Researcher: The target is coenzyme PQQ synthesis protein D (PqqD) from Desulfocapsa sulfexigens: MIIKTQVYKLSKDVLRQEIDGETVLLDMKSENYFGLNDVGSHVLEMLQDGSNLDSLVSHLLSIYEIGKQQLEIDITELLQQLLDAGLISPS

The starting nanobody, numbered sequentially along its chain, is: QVQLQESGGGVVGPGGSLRLACAFSGRIFSILAIAWFRQTPGEERDFVAAISWSGGRTSYGDFVEGRFTITRDNAKNTVNLQMNFLKPEDTADYYCAARAGGFNPDEYQYWGQGTQVTVSS

Here is the predicted structure of the unmutated complex.
Amino acid sequence: MIIKTQVYKLSKDVLRQEIDGETVLLDMKSENYFGLNDVGSHVLEMLQDGSNLDSLVSHLLSIYEIGKQQLEIDITELLQQLLDAGLISPS
Amino acid sequence: QVQLQESGGGVVGPGGSLRLACAFSGRIFSILAIAWFRQTPGEERDFVAAISWSGGRTSYGDFVEGRFTITRDNAKNTVNLQMNFLKPEDTADYYCAARAGGFNPDEYQYWGQGTQVTVSS
């Protein structure tokens, strides 16, 4: 469950690569990979040093023309998928 | 989730043109690519064309031979397939599909219901 003020950070056992213009996270343990578009890549950059949902939303609102509620929903879903996969962890 | 709906299919004579549209909706920030596939009864789906979300890169199946053009219209949330110089061999059900971010990002996970294209003299 994603908490708005909880800081999350990209796990150190995760590799990030750009393949054919798409960003891919590789989980070294399972050998599964998780694909992201350019918006997801911005989220990953912030998660590298640690970030919470509120900070991610504030930053992306400054870049993309999207409603705040919809952006919060979309980023929460992304963070939950990453957390469930062990690609991010609470910090 | 991503939802896809095709339109624009129909009947044309050889050498004719059709323009297919794929309307997409849902959480589009996760889309990696939109593609068209086609299928005739008893055969596997054939790749027709794809357009990447981030780079606008396009690719085409060999049988296209420069006759089709895939484009994205951001204002309408659609991906279009302009088909020119149509041949009887192009007769098939045409499907729009999306690759979305997440696990198994190389697979097309979302599919429309299809639109029939028939080329007959």
């Amino acid at each position: 469950m994603i908490i708005k003020t909880q800081v999350y950070k990209l796990s150190k056992d995760v590799l990030r690569q750009e393949i054919d213009g798409e960003t891919v996270l590789l989980d070294m343990k399972s050998e599964n990979y998780f694909g992201l578009n350019d918006v997801g890549s911005h989220v990953l950059e912030m998660l590298q040093d640690g970030s919470n949902l509120d900070s991610l939303v504030s930053h992306l609102l400054s870049i993309y023309e999207i409603g705040k509620q919809q952006l919060e929903i979309d980023i929460t879903e992304l963070l939950q998928q990453l957390l469930d996969a062990g690609l991010i962890s609470p910090s | 989730q991503v939802q896809l709906q095709e339109s624009g299919g129909g009947v044309v004579g050889p050498g004719g043109s059709l323009r297919l549209a794929c309307a997409f909706s849902g959480r589009i920030f996760s889309i990696l690519a939109i593609a068209w596939f086609r299928q005739t009864p008893g055969e596997e789906r054939d790749f027709v064309a794809a357009i990447s979300w981030s780079g606008g890169r396009t690719s085409y199946g060999d049988f296209v031979e420069g006759r089709f053009t895939i484009t994205r219209d951001n204002a309408k949330n659609t991906v279009n397939l302009q088909m020119n110089f149509l041949k009887p061999e192009d007769t098939a059900d045409y499907y729009c599909a999306a690759r979305a971010g997440g696990f198994n990002p190389d697979e097309y996970q979302y599919w429309g219901q299809g639109t029939q294209v028939t080329v007959s003299s």

Modeller: All structures and binding effects here are computed predictions, not measurements.

Researcher: The first candidate edits the binder's CDR1, with F to Q at position 29 and L to I at 32. What do the originals touch?

Modeller: F29 rests against target V39 and D74, its backbone hydrogen-bonding to N37, while L32 contacts target E22, G35, L36 and N37. Computed binding goes down, and no reliable pose emerges. Either edit could be responsible.

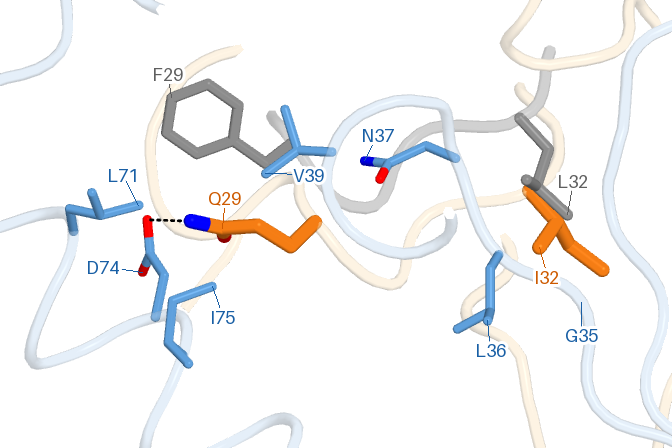
Edits at 29 and 32 near target N37, V39 and D74, with old side chains gray, new ones orange and target residues blue. Only one of the repeated predictions is pictured each time, with dashes for its possible hydrogen bonds; a bond that most other predictions lack is treated as absent in the text.

Researcher: What about I to V at 31 in CDR1?

Modeller: I31 bonds to target N37 through its backbone. This is expected to be a weaker binder, with uncertain placement. Valine has the same backbone, so that contact doesn't explain the loss.

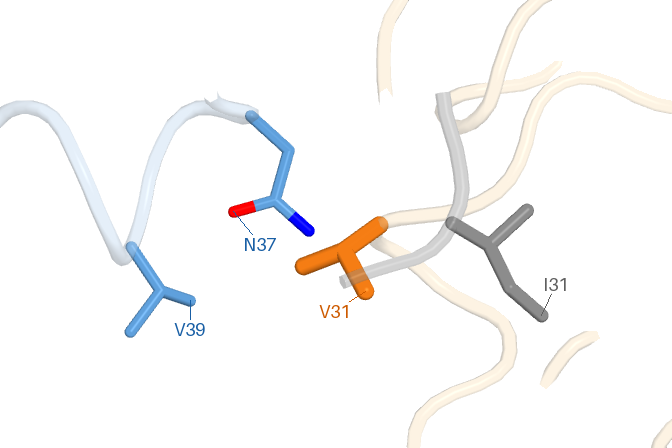
I to V at 31, overlaid near target N37 and V39.

Researcher: In CDR3, take R to K at 99, F to L at 103 and P to S at 105.

Modeller: R99 forms a salt bridge with target E22, F103 lies against target F34 and A85, and P105 against target Y33 and G35. Computed binding holds about level, so the starting design remains the current lead. The bridge goes and S105 only grazes Y33, but L103 adds target N32, and binder N104 hydrogen-bonds to target N32 and Y33. Gains may offset losses.

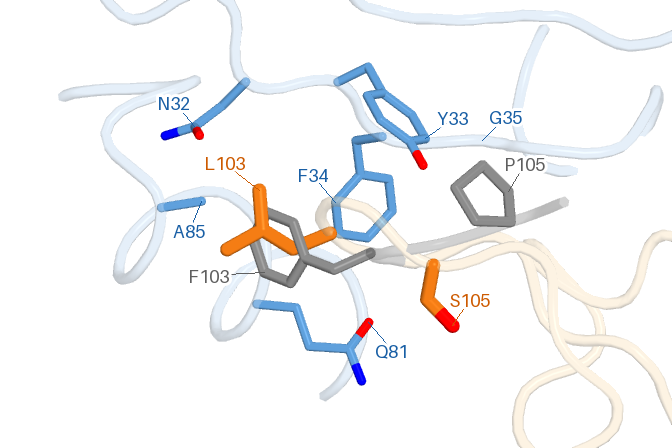
Edits at 103 and 105 beside target N32, Y33, F34 and A85.

Researcher: And R to W at 99, with P to S at 105?

Modeller: These again replace the partners of target E22 and Y33. Computed binding goes down, without a dependable pose. Tryptophan's bulk may fit poorly, though neither edit is isolated.

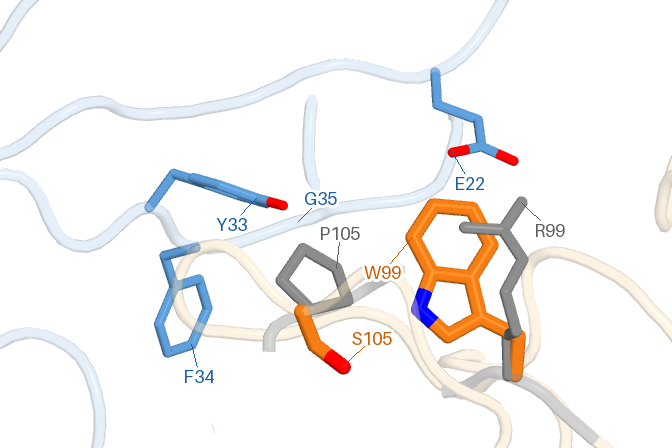
Edits at 99 and 105, overlaid near target E22 and Y33.

Researcher: What of G to K at 102 and D to G at 106, both in CDR3?

Modeller: G102 pairs backbone to backbone with target G35, and D106 hydrogen-bonds to target Y33. A weaker binder is expected, its position unresolved. Moving glycines can change which shapes a loop favors.

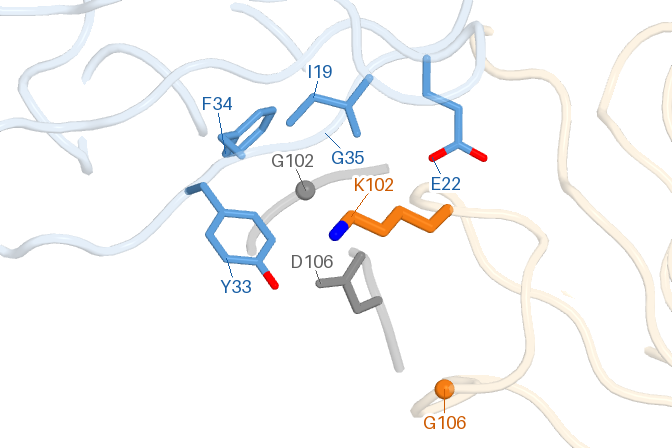
Edits at 102 and 106, overlaid near target Y33 and G35.

Researcher: Suppose we take G to R at 101.

Modeller: This CDR3 glycine just brushes target G35. Computed binding goes down, and no clear pose results. Arginine may be too large here, or the loop may need glycine's flexibility.

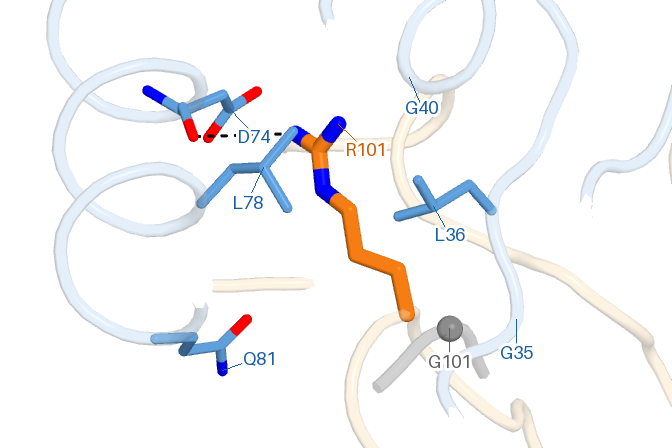
G to R at 101 near target G35, L36 and Q81.

Researcher: How about F to Y at 29 and S to A at 30?

Modeller: F29 sits against target V39 and D74, while S30 lightly touches target N37. Computed binding goes up, making this the current lead. Y29 keeps a backbone bond to N37, lies against target D74 and L78, and hydrogen-bonds to target E77. Binder I28 and W53 gain hydrogen bonds to target D74 and D38 respectively, while binder R27 loses its salt bridge to E77. Tyrosine plausibly suits this partly polar helix face by adding a hydroxyl to the ring. A30 makes little contact, but may contribute.

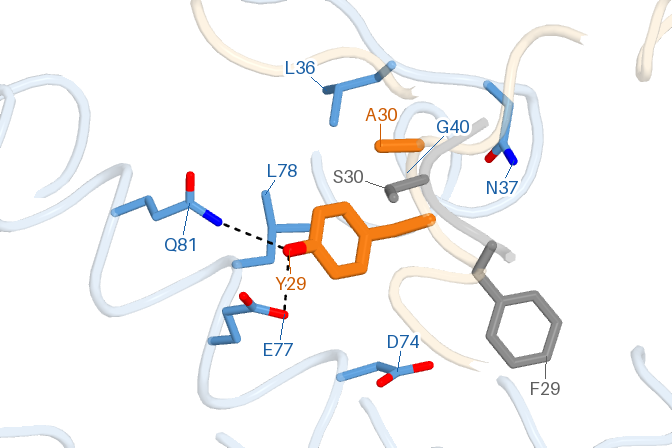
Edits at 29 and 30 near target N37, D74, E77 and L78.

Researcher: From there, what about Y to V at 29 and G to S at 102?

Modeller: Y29 engages target D74, E77 and L78, and G102 pairs with target G35. Computed binding goes down sharply, with no trustworthy pose. Valine has neither ring nor hydroxyl, which may matter, though the serine comes with it.

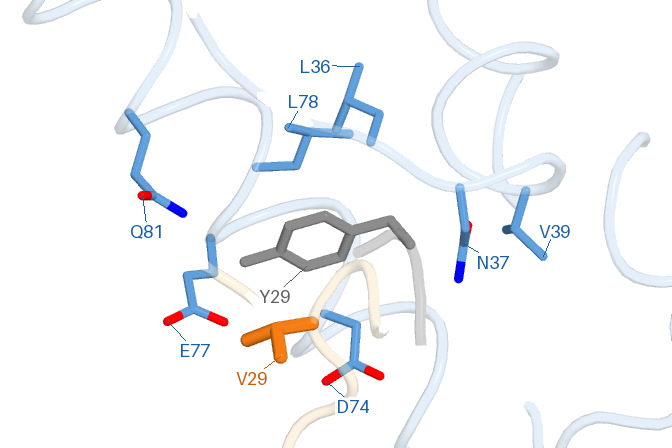
Y to V at 29, overlaid near target D74, E77 and L78.

Researcher: And Y to T at 29, with L to Y at 32?

Modeller: Y29 lies on that same helix, and L32 against target E22, L36 and N37. This is expected to be a much weaker binder, with no settled placement. Threonine's hydroxyl probably cannot reach as far, and Y32 might crowd its neighbors.

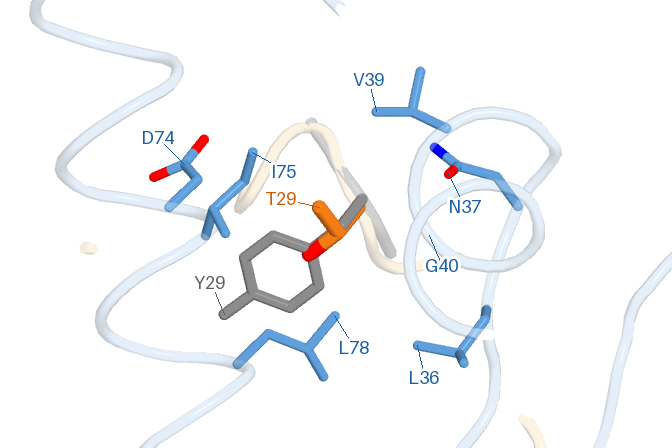
Y to T at 29 near target N37, D74 and L78.

Researcher: Consider R to Y at 27 and I to T at 28, in CDR1.

Modeller: Both backbones bond to target D74. I28 also bonds to target N37 and nestles against target I66 and D74. Computed binding goes down, leaving the pose uncertain. Losing a positive charge near acidic residues, or a nonpolar contact with I66, could account for it.

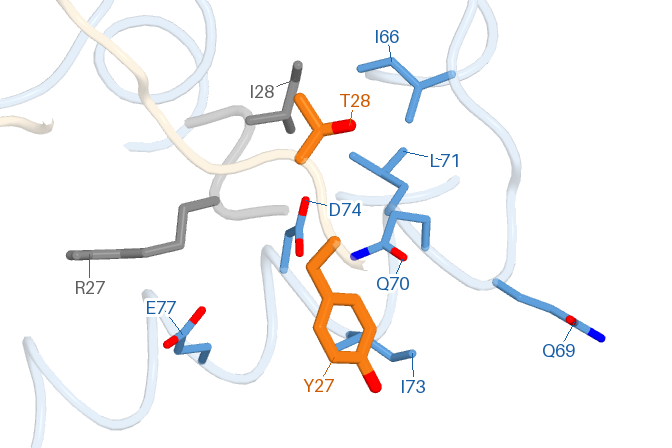
Edits at 27 and 28, overlaid near target I66, D74 and E77.

Researcher: What happens with Y to R at 29 and, in CDR2, R to L at 57?

Modeller: Y29 bonds to target E77, and R57 forms a salt bridge with target D20. A far weaker binder is expected, without a credible pose. Both the ring and that bridge are removed, so their effects can't be separated.

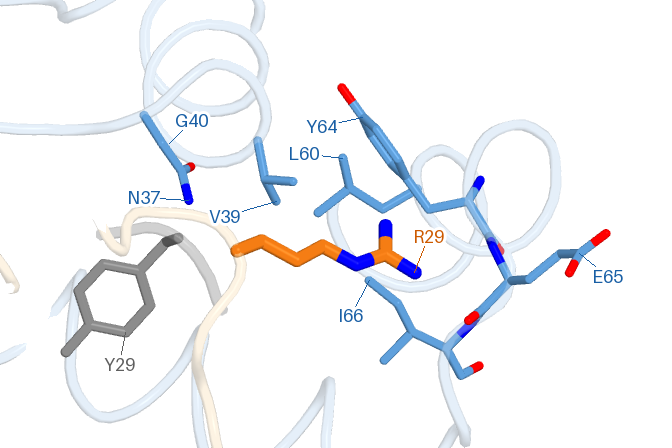
Y to R at 29, overlaid near target N37, V39 and I66.

Researcher: What about F to V at 103 alone?

Modeller: F103 covers target Y33, F34 and A85. Computed binding goes down steeply, and the model cannot place the binder reliably. This lead seems to rely on a larger side chain over that nonpolar patch.

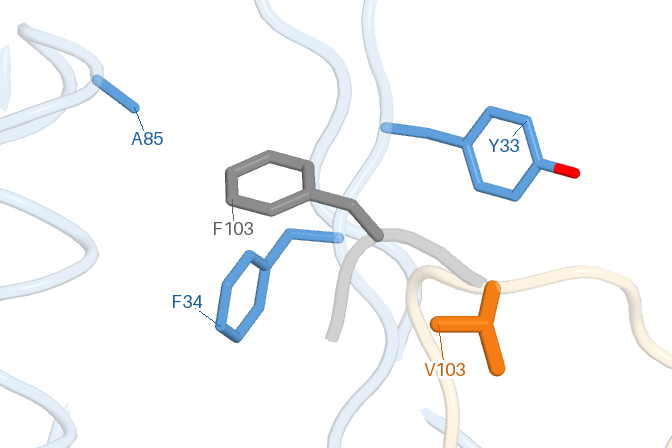
F to V at 103, overlaid near target Y33, F34 and A85.

Researcher: And D to G at 106 alone?

Modeller: In the current lead, D106 has no consistent contact with the target. The candidate is expected to be a much weaker binder, with no firm pose. Contacts don't explain this, but glycine might loosen CDR3.

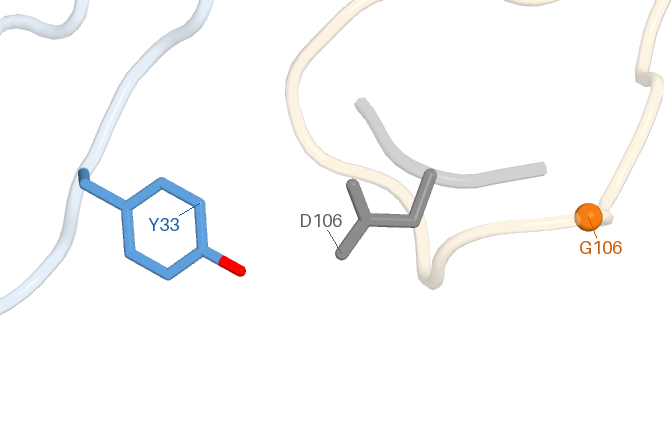
D to G at 106, overlaid near target Y33.

Researcher: Take G to Q at 26, G to A at 101 and F to I at 103.

Modeller: G26 in CDR1 skims target Q70 and D74, G101 skims target G35, and F103 covers the patch around target F34. Computed binding goes down a long way, with placement unclear. Stiffer loops or the missing ring could be responsible.

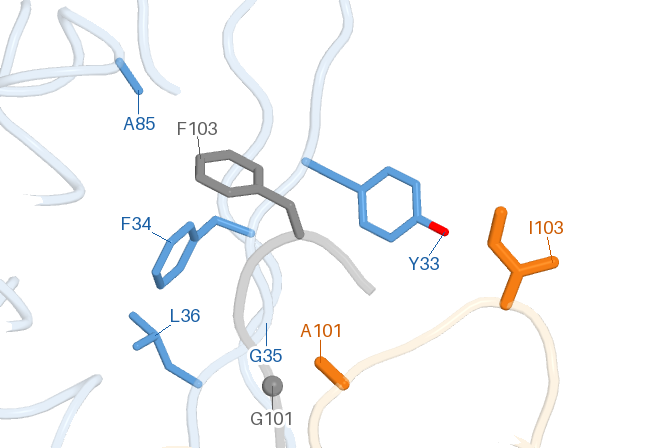
Edits at 101 and 103, overlaid near target F34, G35 and A85.

Researcher: How does I to L at 31 fare?

Modeller: I31 still meets target N37 through its backbone. A far weaker binder is expected, and no convincing pose appears. The contacts offer no reason for so large an effect.

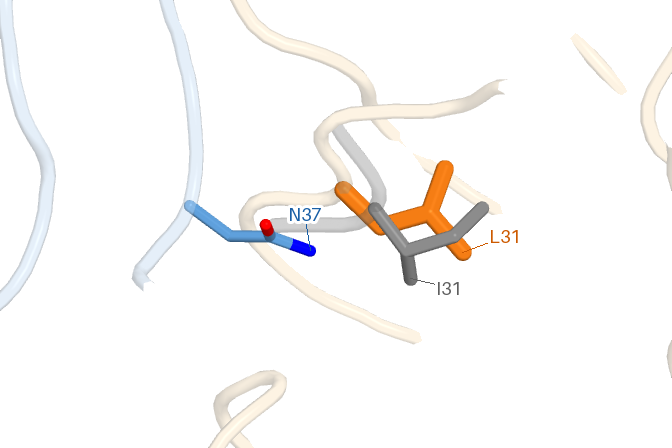
I to L at 31, overlaid near target N37.

Researcher: What of I to P at 28 and Y to F at 29?

Modeller: I28's backbone bonds to target N37 and D74, and Y29 bonds to target E77. Computed binding goes down, with the pose in doubt. Proline lacks a backbone NH and phenylalanine lacks the hydroxyl, so either could cost a hydrogen bond.

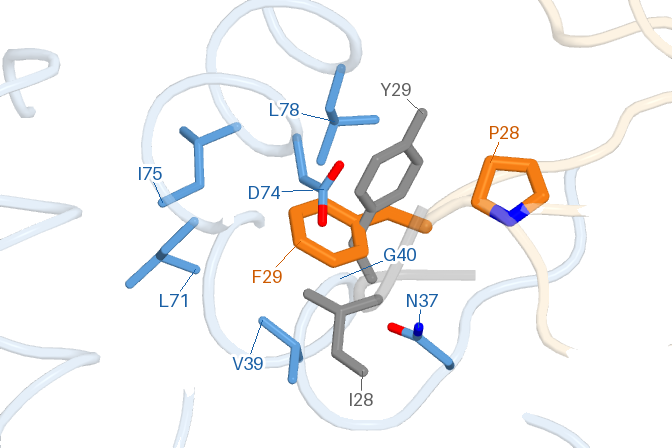
Edits at 28 and 29 near target N37, D74 and L78.

Researcher: And Y to S at 29, with G to D at 101?

Modeller: Y29 lies against target D74 and L78, and G101 is close to target G35. This is expected to be a weaker binder, again without reliable placement. Serine gives up the ring, and aspartate brings negative charge toward an acidic surface. Both may hurt.

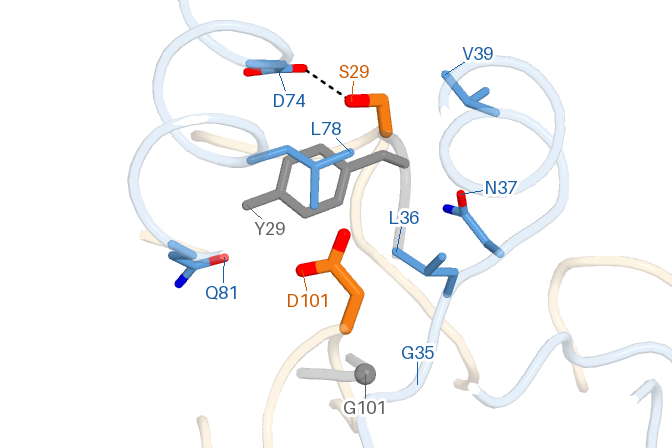
Edits at 29 and 101 near target G35, D74 and L78.

Researcher: What about L to K at 32?

Modeller: L32 rests against target E22, L36 and N37. Computed binding goes up greatly, and this becomes the current lead. K32 keeps contact with E22 and forms a salt bridge to it. The likely reason is that a complementary charge replaces a nonpolar group beside an acid.

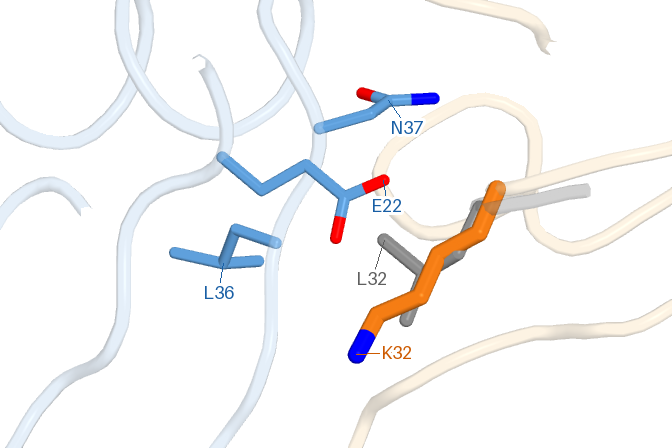
L to K at 32 beside target E22, L36 and N37.

Researcher: On that lead, take I to L at 31, G to S at 102 and F to V at 103.

Modeller: I31 bonds to target N37, G102 pairs with target G35, and F103 covers target Y33, F34 and A85. This is expected to be a stronger binder, and it becomes the current lead. L31 keeps the N37 bond, S102 has no lasting contact, V103 shifts to target V24, and binder S54 gains a hydrogen bond to target E22. L31 and V103 each lowered computed binding alone before K32 was present, so K32 may let the loops settle differently. No single edit can take the credit.

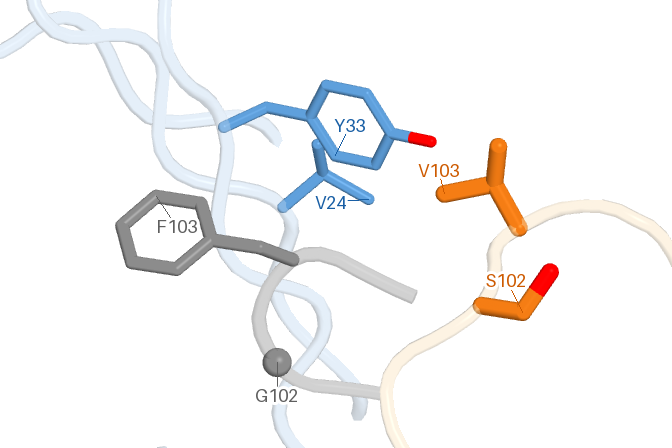
Edits at 102 and 103, overlaid near target V24 and Y33.

Researcher: Which design is best overall?

Modeller: That one, carrying Y29, A30, L31, K32, S102 and V103. It is expected to be a far stronger binder than the start, though its interface is predicted with only moderate confidence.

Its sequence is: QVQLQESGGGVVGPGGSLRLACAFSGRIYALKAIAWFRQTPGEERDFVAAISWSGGRTSYGDFVEGRFTITRDNAKNTVNLQMNFLKPEDTADYYCAARAGSVNPDEYQYWGQGTQVTVSS

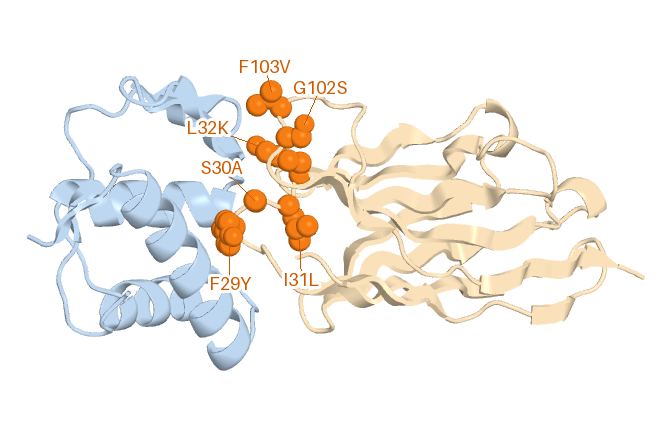
The whole final complex, with the target pale blue, the binder pale orange and changed side chains as orange spheres.

Researcher: So what does this target want from a binder?

Modeller: The predictions favor an interface carried mainly by CDR1. The clearest preference is lysine at binder 32, pairing with target E22 and bonding to the backbone of target L36. At binder 29 they favor tyrosine, whose ring lies along target D74, E77 and L78 and which hydrogen-bonds to E77 and Q81. Binder 27, 28, 29 and 31 supply backbone bonds to target N37 or D74, and I28 adds a nonpolar contact with target I66.

In CDR2, W53 and S54 offer hydrogen bonds to target D38 and E22. In CDR3, the predictions favor glycine at 101, whose backbone pairs with target G35, and a nonpolar side chain at 103, its best size depending on the surrounding edits.

They argue against glycine at 106 and arginine at 101 and, less firmly because other edits came along, against nonaromatic residues at 29 and proline at 28. Preferences at 31 and 103 shift with context, so an edit there is best judged again whenever the lead changes.